# A nanobody against a Listeria booriae DUF2187 protein

An arginine near the target's N terminus marked this site, pairing with an aspartate in the nanobody's CDR2 while resting against a framework methionine. The target was a DUF2187 domain-containing protein from Listeria booriae, or possibly one domain of it.

Target sequence: MSNTIRNLNMMELNNNKRDNPKQKGKIDTKVVWERDGKKYEGHIEKFYERSALIAIDENIQRQHKAPAKTVVSFKNYAVVKQSS

Starting nanobody: QVKLQESGGGLVQPGESLTLSCAVSVRPDRDYTIGWYRQAPGKQREMVASISKYGITDYLDSVKGRFTVSRDNTKNTVKLQMNSLKPEDTAIYYCNARVLEDGTLTLYWGQGTQVTVSS

Co-folded model of the target and the binder:
């Protein structure tokens, strides 16, 4: 299991929903999201108008028997950032 | 602003106990999780224990029953009680904060504190 998302409350992603969600991150940016009680991580491959195509990390694909790629709305994923 | 400061590391014999402390400040209106990670020489950093803002804990399987993470909001500290220490627990232990704000998950790290269990 990925250490980044372990024991993380992902409900906060939805608390900041907007009527017109903004694009977050850029190509190759690491992102995390939760879907159906399962936690995912991957990186952005492509942007659509209100969503991004995400390449799911290989270990997460095996863990959840997930496809290699999925589409996630901008409001439903978080960009991962390191700080000091 | 997020500030992290670890303390409590040291040299101990197998079977002994140590308590690590992390002085941590996170804005109370932010969703966050505080974790303890460790890294032994030549190994990848691994999560050992974590505690959410709401007190939900998680543990690495190999430390369950020996380690306990707890939080004292009145002192802004997160503690890791390490009992029945083994040589394989030798590592630098890091406090970490994972803070979710406005679609960004920001990871903050402390400097680390050394724990050495003599063989």
């Amino acid at each position: 299991m990925s250490n980044t998302i372990r024991n993380l409350n992902m409900m906060e992603l939805n608390n900041n929903k907007r009527d017109n969600p903004k694009q977050k991150g850029k190509i190759d940016t690491k992102v995390v999201w939760e879907r159906d009680g399962k936690k995912y991580e991957g990186h952005i491959e492509k942007f659509y108008e209100r969503s991004a195509l995400i390449a799911i990390d290989e270990n997460i694909q095996r863990q959840h028997k997930a496809p290699a790629k999925t589409v996630v709305s901008f409001k439903n994923y978080a960009v991962v950032k390191q700080s000091s | 602003q997020v500030k992290l400061q670890e303390s409590g590391g040291g040299l101990v014999q197998p079977g002994e106990s140590l308590t690590l402390s992390c002085a941590v400040s996170v804005r109370p209106d932010r969703d966050y999780t505080i974790g303890w990670y460790r890294q032994a020489p030549g190994k990848q950093r691994e999560m050992v224990a974590s505690i959410s803002k709401y007190g939900i804990t998680d543990y690495l399987d190999s430390v369950k029953g020996r380690f306990t993470v707890s939080r004292d909001n009145t002192k802004n500290t997160v503690k890791l009680q390490m009992n029945s220490l083994k040589p394989e627990d030798t590592a630098i232990y890091y406090c970490n904060a994972r803070v979710l704000e406005d679609g960004t998950l920001t990871l903050y790290w402390g400097q680390g504190t050394q724990v050495t269990v003599s063989s």

All structures were modeled, and every binding outcome was a prediction drawn from them, not a measurement. Numbering runs sequentially along each chain.

Initially, all three CDRs met the target's N-terminal segment, and CDR3 also paired backbone to backbone with the target's Val79–Ser83 strand. Each variant added nanobody mutations to the running best.

## Around the target's N-terminal loop

D31N/Y59Q replaced an aspartate touching target Asn9 and Glu12, and a tyrosine whose backbone hydrogen-bonded to target Arg6. Our calculations indicated that the pair favored complex formation, and it became the running best. Asn31 bonded to the target's Asn9 backbone, while Gln59 only grazed Arg6. Removing a negative charge beside Glu12 may have helped, though neither mutation was tested alone.

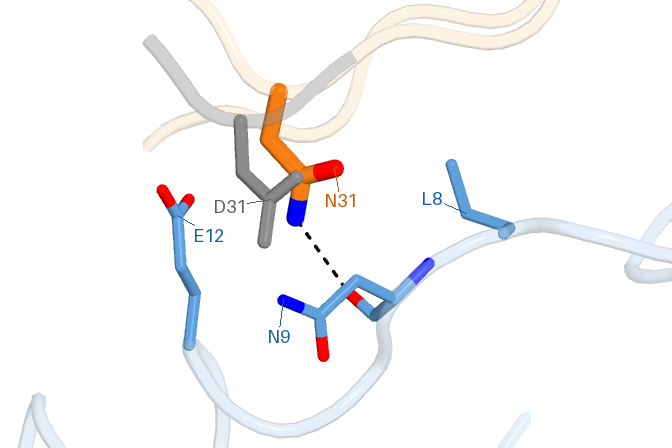
D31N beside target Leu8, Asn9 and Glu12, with the old side chain gray, the new one orange and target residues blue. Each close-up shows one of several predicted models, with close polar atoms joined by dashes; the text counts only contacts that most of the models share.

Y32K/R98G changed a tyrosine that brushed target Leu8 and an arginine bonded to the backbone of target Asn3 and Thr4. With these applied, binding was predicted to weaken greatly. Neither replacement held a contact, and the nanobody shifted, plausibly because glycine could not supply arginine's hydrogen bonds.

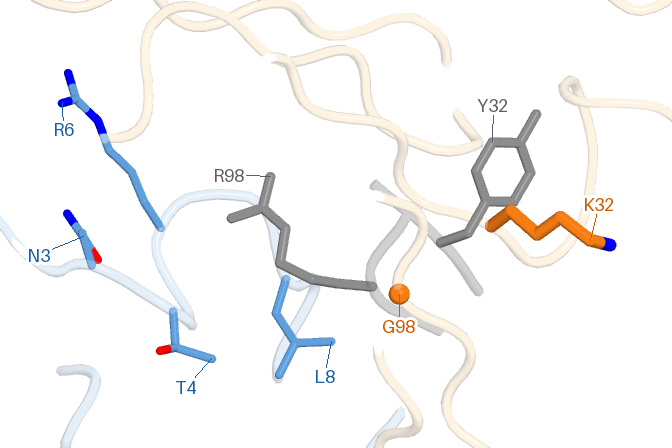
R98G and Y32K with target Asn3, Thr4, Arg6 and Leu8.

Y32F/T33D altered the same tyrosine and a threonine bonded to the backbone of target Asn7. It would seem that this left predicted affinity lower. Phe32 made no lasting contact, and Asp33 lay near target Glu12, where repulsion may have outweighed a new salt bridge from nanobody Lys53.

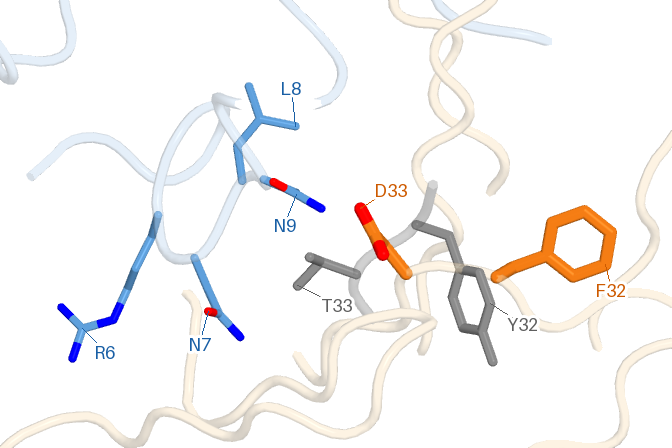
T33D and Y32F with target Arg6, Asn7, Leu8 and Asn9.

## The paired strand and neighboring loops

Y54F/L107E changed a CDR2 tyrosine without steady contacts and a CDR3 leucine lying against target Thr4, Val80 and Gln82. The variant's modeled affinity was lower than the running best's. Glu107 kept the strand pairing and formed a salt bridge with target Lys30, but the nanobody moved and lost CDR1 hydrogen bonds. The new charge pair may have drawn it out of position.

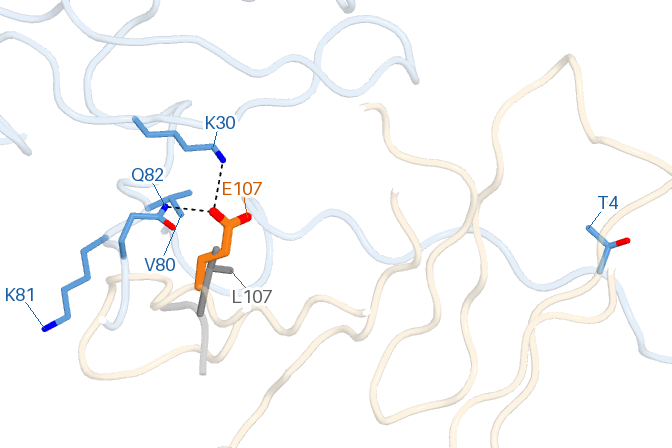
L107E with target Thr4, Lys30, Val80 and Gln82.

I56L/L105F replaced an isoleucine whose backbone bonded to target Asn7 and a strand-pairing leucine nestled against target Leu8 and Val80. Our calculations indicated that this strongly disfavored complex formation. No reliable binding geometry emerged, so crowding by the phenyl ring remained a guess.

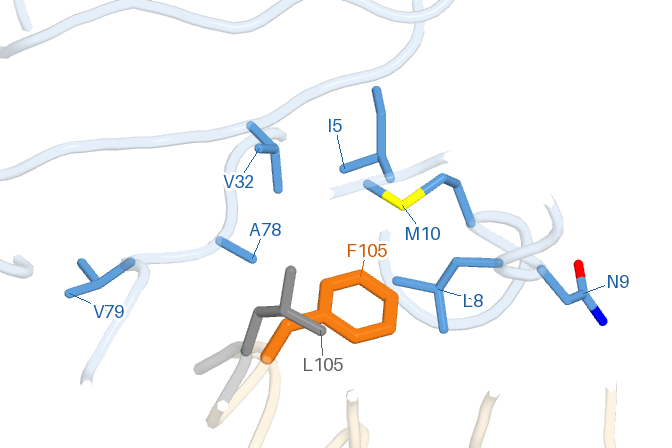
L105F, overlaid on the earlier pose, with target Ile5, Leu8, Val32 and Val79.

L100M/L107Y exchanged a leucine touching target Met10 and Leu13, and the leucine beside target Val80 and Gln82. With both applied, binding was expected to weaken sharply. Met100 reached target Asn16 and Ala78, and Tyr107 bonded to the target's Thr4 backbone. However, nanobody Leu105 left target Leu8 and CDR1 lost its bonds to the target backbone, suggesting that the longer side chains disturbed their neighbors.

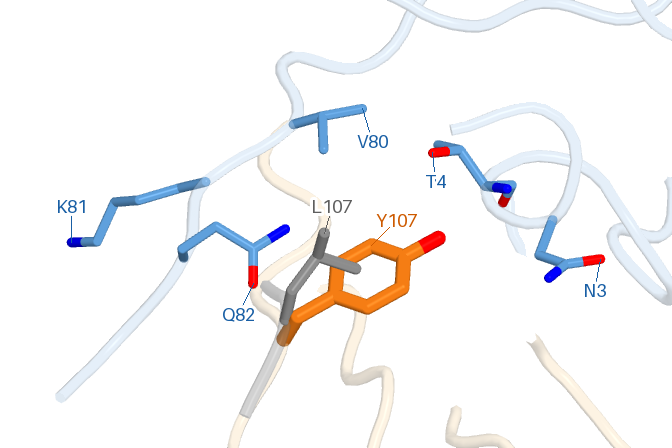
L107Y with target Asn3, Thr4, Val80 and Gln82.

I56S/L107E revisited the isoleucine at target Asn7 and the leucine at target Val80 and Gln82. This appeared to leave computed affinity lower. Ser56 lost contact, Glu107 again paired with target Lys30, and the nanobody again shifted, supporting the idea that this salt bridge competed with the original fit.

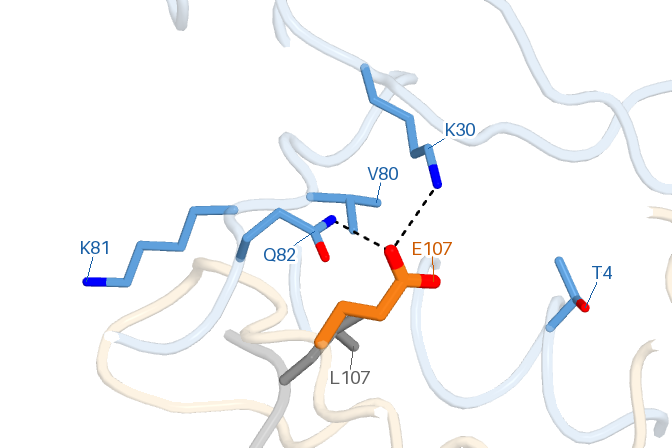
L107E with target Thr4, Lys30, Val80 and Gln82.

L107T/Y108H changed that leucine and the tyrosine resting on target Ser83. Compared with the running best, predicted affinity was far lower. His108 still touched Ser83, and Thr107 kept the backbone pairing but lost leucine's packing, which suggested that pairing alone was insufficient.

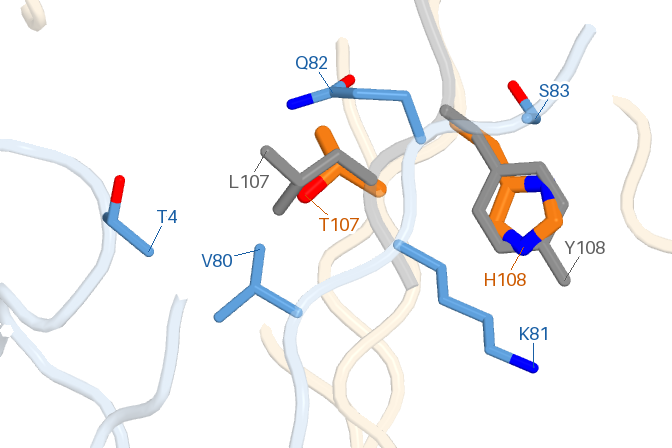
L107T and Y108H with target Thr4, Val80, Gln82 and Ser83.

N31R/Y108R replaced the asparagine at target Asn9 and Glu12, and the tyrosine at target Ser83. Our calculations indicated that the arginines greatly disfavored association. The complex was too uncertain for its contacts to explain why.

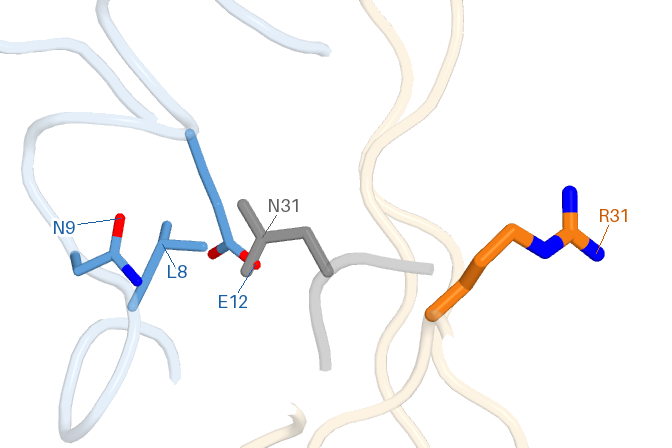
N31R with target Leu8, Asn9 and Glu12.

L105F/T106I altered the leucine against target Leu8 and Val80, and a threonine touching target Ser83. Once they were applied, modeled binding weakened severely. As with the earlier Phe105 variant, the nanobody could not be placed reliably, hinting that the ring fitted poorly.

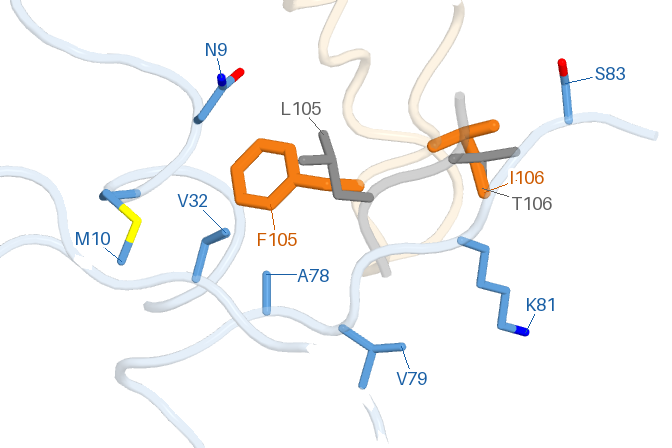
L105F and T106I with target Met10, Val32, Val79 and Ser83.

N31Q/D58H lengthened the asparagine bonded to target Asn9 and replaced the aspartate paired with target Arg6. It would seem that this left predicted affinity much lower. Neither new residue kept a steady contact, and nanobody Ile56 let go of target Asn7, so the grip on the loop probably loosened in several places.

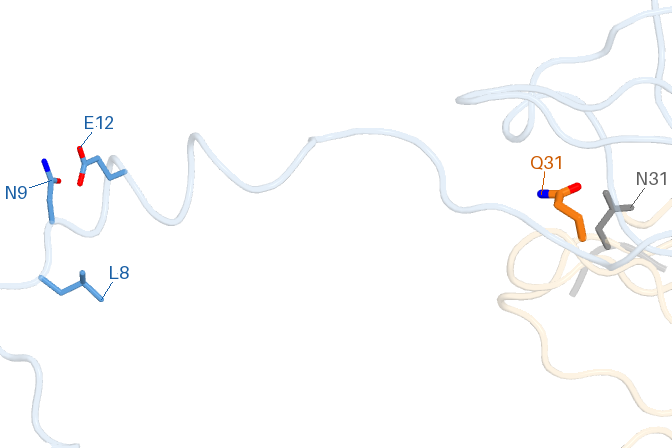
N31Q with target Leu8, Asn9 and Glu12.

L105H/T106D returned to the residues covering target Leu8, Val80 and Ser83. Computed affinity fell far below that of the running best. No dependable pose was found, though a polar ring would plausibly suit leucine's nonpolar surroundings poorly.

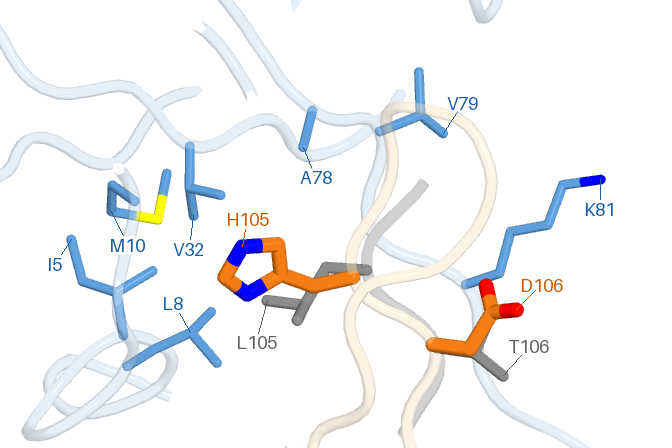
L105H and T106D, overlaid on the earlier pose, with target Leu8, Val32, Val79 and Lys81.

## The CDR3 turn and its flanks

Y54F/G103R changed the noncontacting CDR2 tyrosine and a glycine that met target Val79 only backbone to backbone. Our calculations indicated that this favored complex formation, and it became the running best. Arg103 kept that bond, lay against target Leu13, Lys24, Phe74 and Lys75, and hydrogen-bonded to the backbone of target Lys22 and Phe74. Nanobody Asp102 gained a salt bridge with Lys24. These contacts probably outweighed arginine's proximity to that lysine's positive charge, although its effect was not separated from that of Phe54, which still made no steady contact.

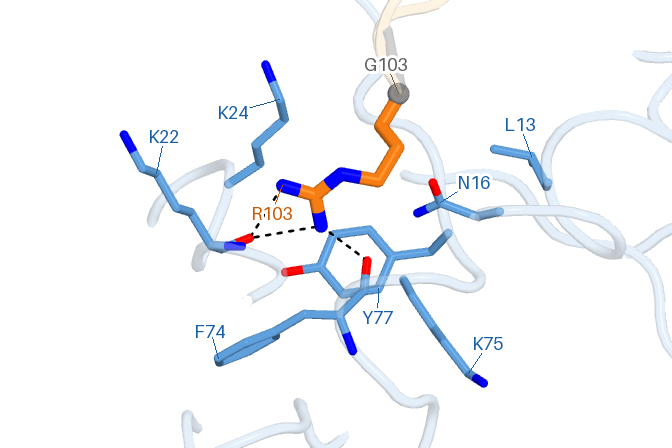
G103R with target Leu13, Lys22, Lys24, Phe74 and Lys75.

L100K/L105I replaced one leucine now touching target Glu12 and another against target Leu8 and Val80. With these applied, binding was predicted to weaken greatly. No trustworthy pose was available to show whether the added charge or the altered branching mattered.

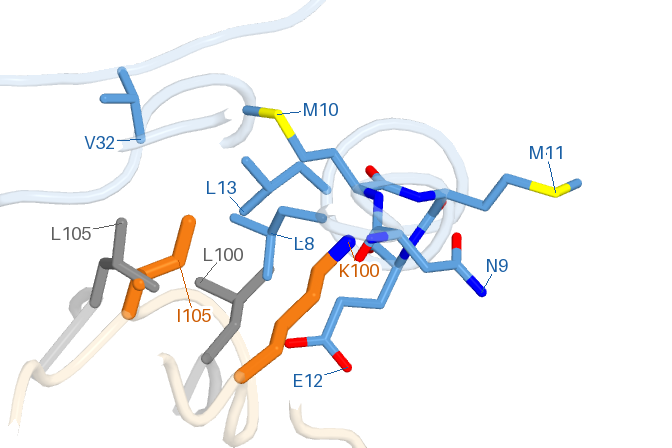
L105I and L100K, overlaid on the earlier pose, with target Leu8, Met10, Glu12 and Leu13.

Q59Y/R98E restored tyrosine where glutamine grazed target Arg6, and replaced the arginine bonded to the backbone of target Thr4 and Arg6. This seemed to leave modeled affinity lower. Tyr59 held no contact and Glu98 only skimmed target Ile5 and Arg6, presumably because a carboxylate cannot donate hydrogen bonds to backbone carbonyls.

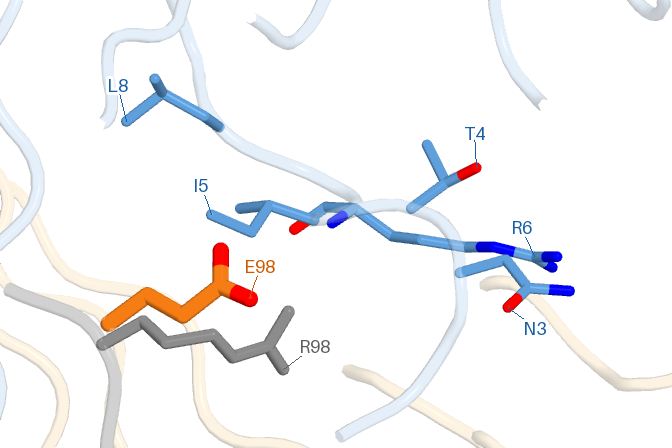
R98E with target Asn3, Thr4, Ile5 and Arg6.

R103V/L107F changed the arginine reaching target Lys22 and Phe74, and the leucine on target Val80 and Gln82. Predicted affinity was far below the running best's. Phe107 retained the packing and added target Thr4, whereas the Val103 side chain touched only target Lys24, and nanobody Asp102 lost its salt bridge. Lost reach at position 103 was a plausible cause, though not an isolated one.

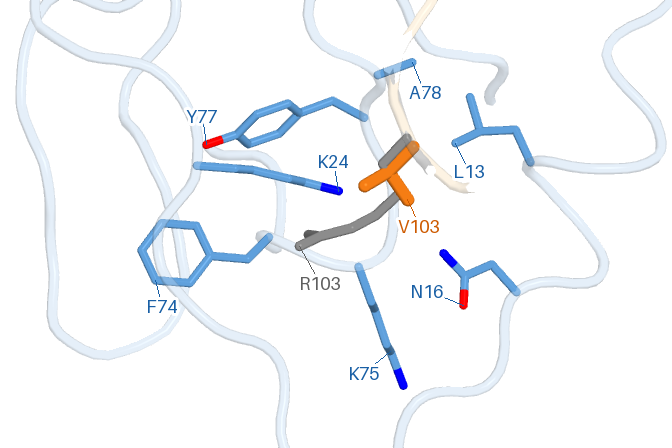
R103V with target Leu13, Lys24, Phe74 and Lys75.

L105M/L107K replaced both leucines flanking target Val80. Our calculations indicated that this strongly disfavored complex formation. Disrupted nonpolar packing was a reasonable suspicion, but there was no credible pose to confirm it.

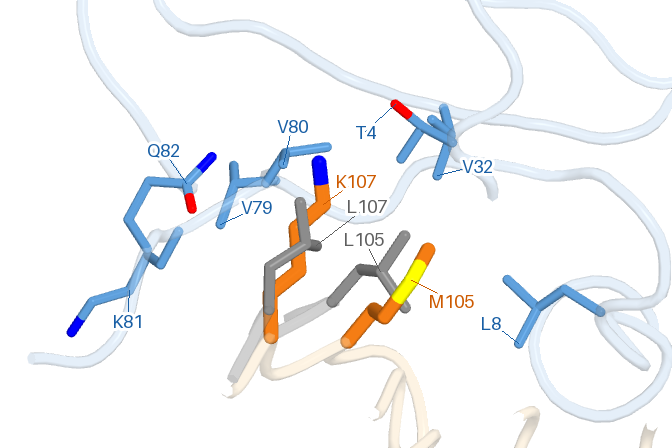
L105M and L107K, overlaid on the earlier pose, with target Leu8, Val80 and Gln82.

## CDR2 and the CDR3 turn

D58G/T104I removed the aspartate paired with target Arg6 and changed a threonine against target Val79 and Lys81. With both applied, predicted binding persisted about unchanged, and the running best was kept. Ile104 made the same contacts, and the Gly58 backbone bonded to target Asn7. The salt bridge was perhaps dispensable, or its loss was offset.

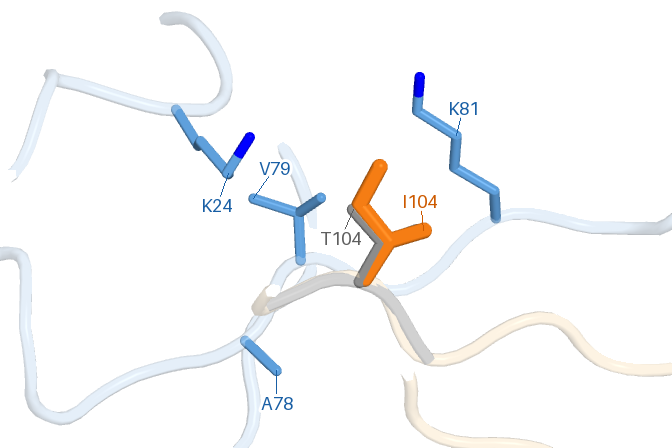
T104I with target Lys24, Ala78, Val79 and Lys81.

I56G/R103D altered the isoleucine bonded to target Asn7 and the arginine lying against target Leu13 and Phe74. It would seem that this left computed affinity lower. Gly56 kept its backbone bond. Asp103 bonded to target Asn16 and paired with target Lys24, but nanobody Asp102 lost that same partner. Trading one salt bridge for another probably could not repay the loss of arginine's wider contacts.

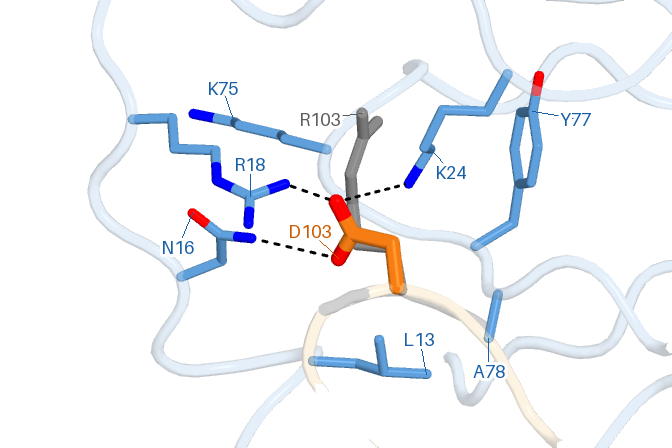
R103D with target Leu13, Asn16, Lys24 and Lys75.

## The whole interface

The best design overall carried D31N/Y54F/Y59Q/G103R. It was predicted to bind far better than the starting nanobody, with a confidently modeled interface.

Final nanobody: QVKLQESGGGLVQPGESLTLSCAVSVRPDRNYTIGWYRQAPGKQREMVASISKFGITDQLDSVKGRFTVSRDNTKNTVKLQMNSLKPEDTAIYYCNARVLEDRTLTLYWGQGTQVTVSS

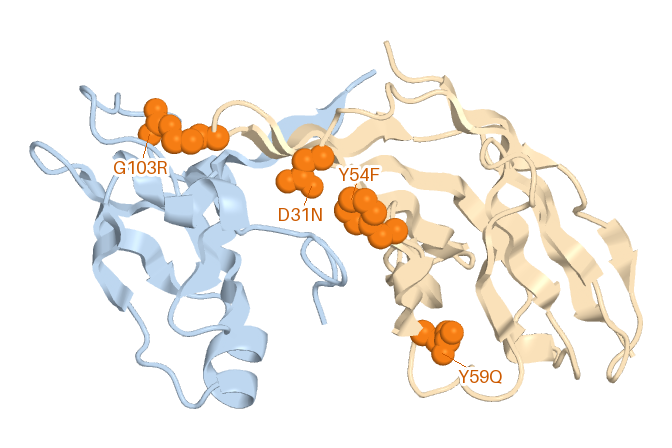
The final complex, with the target pale blue, the nanobody pale orange and side chains that differ from the start as orange spheres.

The predictions favored a CDR3 paired with the target's Val79–Ser83 strand, with leucines at nanobody positions 105 and 107 covering target Val80. They also favored long hydrogen-bond donors: Arg98 toward the target's N-terminal backbone and Arg103 toward target Lys22 and Phe74. In CDR1, the small, neutral, polar Asn31 and Thr33 suited the target's Asn7–Asn9 stretch, while nanobody positions 58 and 104 tolerated glycine and isoleucine together.

Because mutations came in pairs, these preferences remained inferences. With that caution, the predictions argued against acidic side chains near target Glu12, against replacing either strand leucine even conservatively, and against short or acidic residues at positions 98 and 103.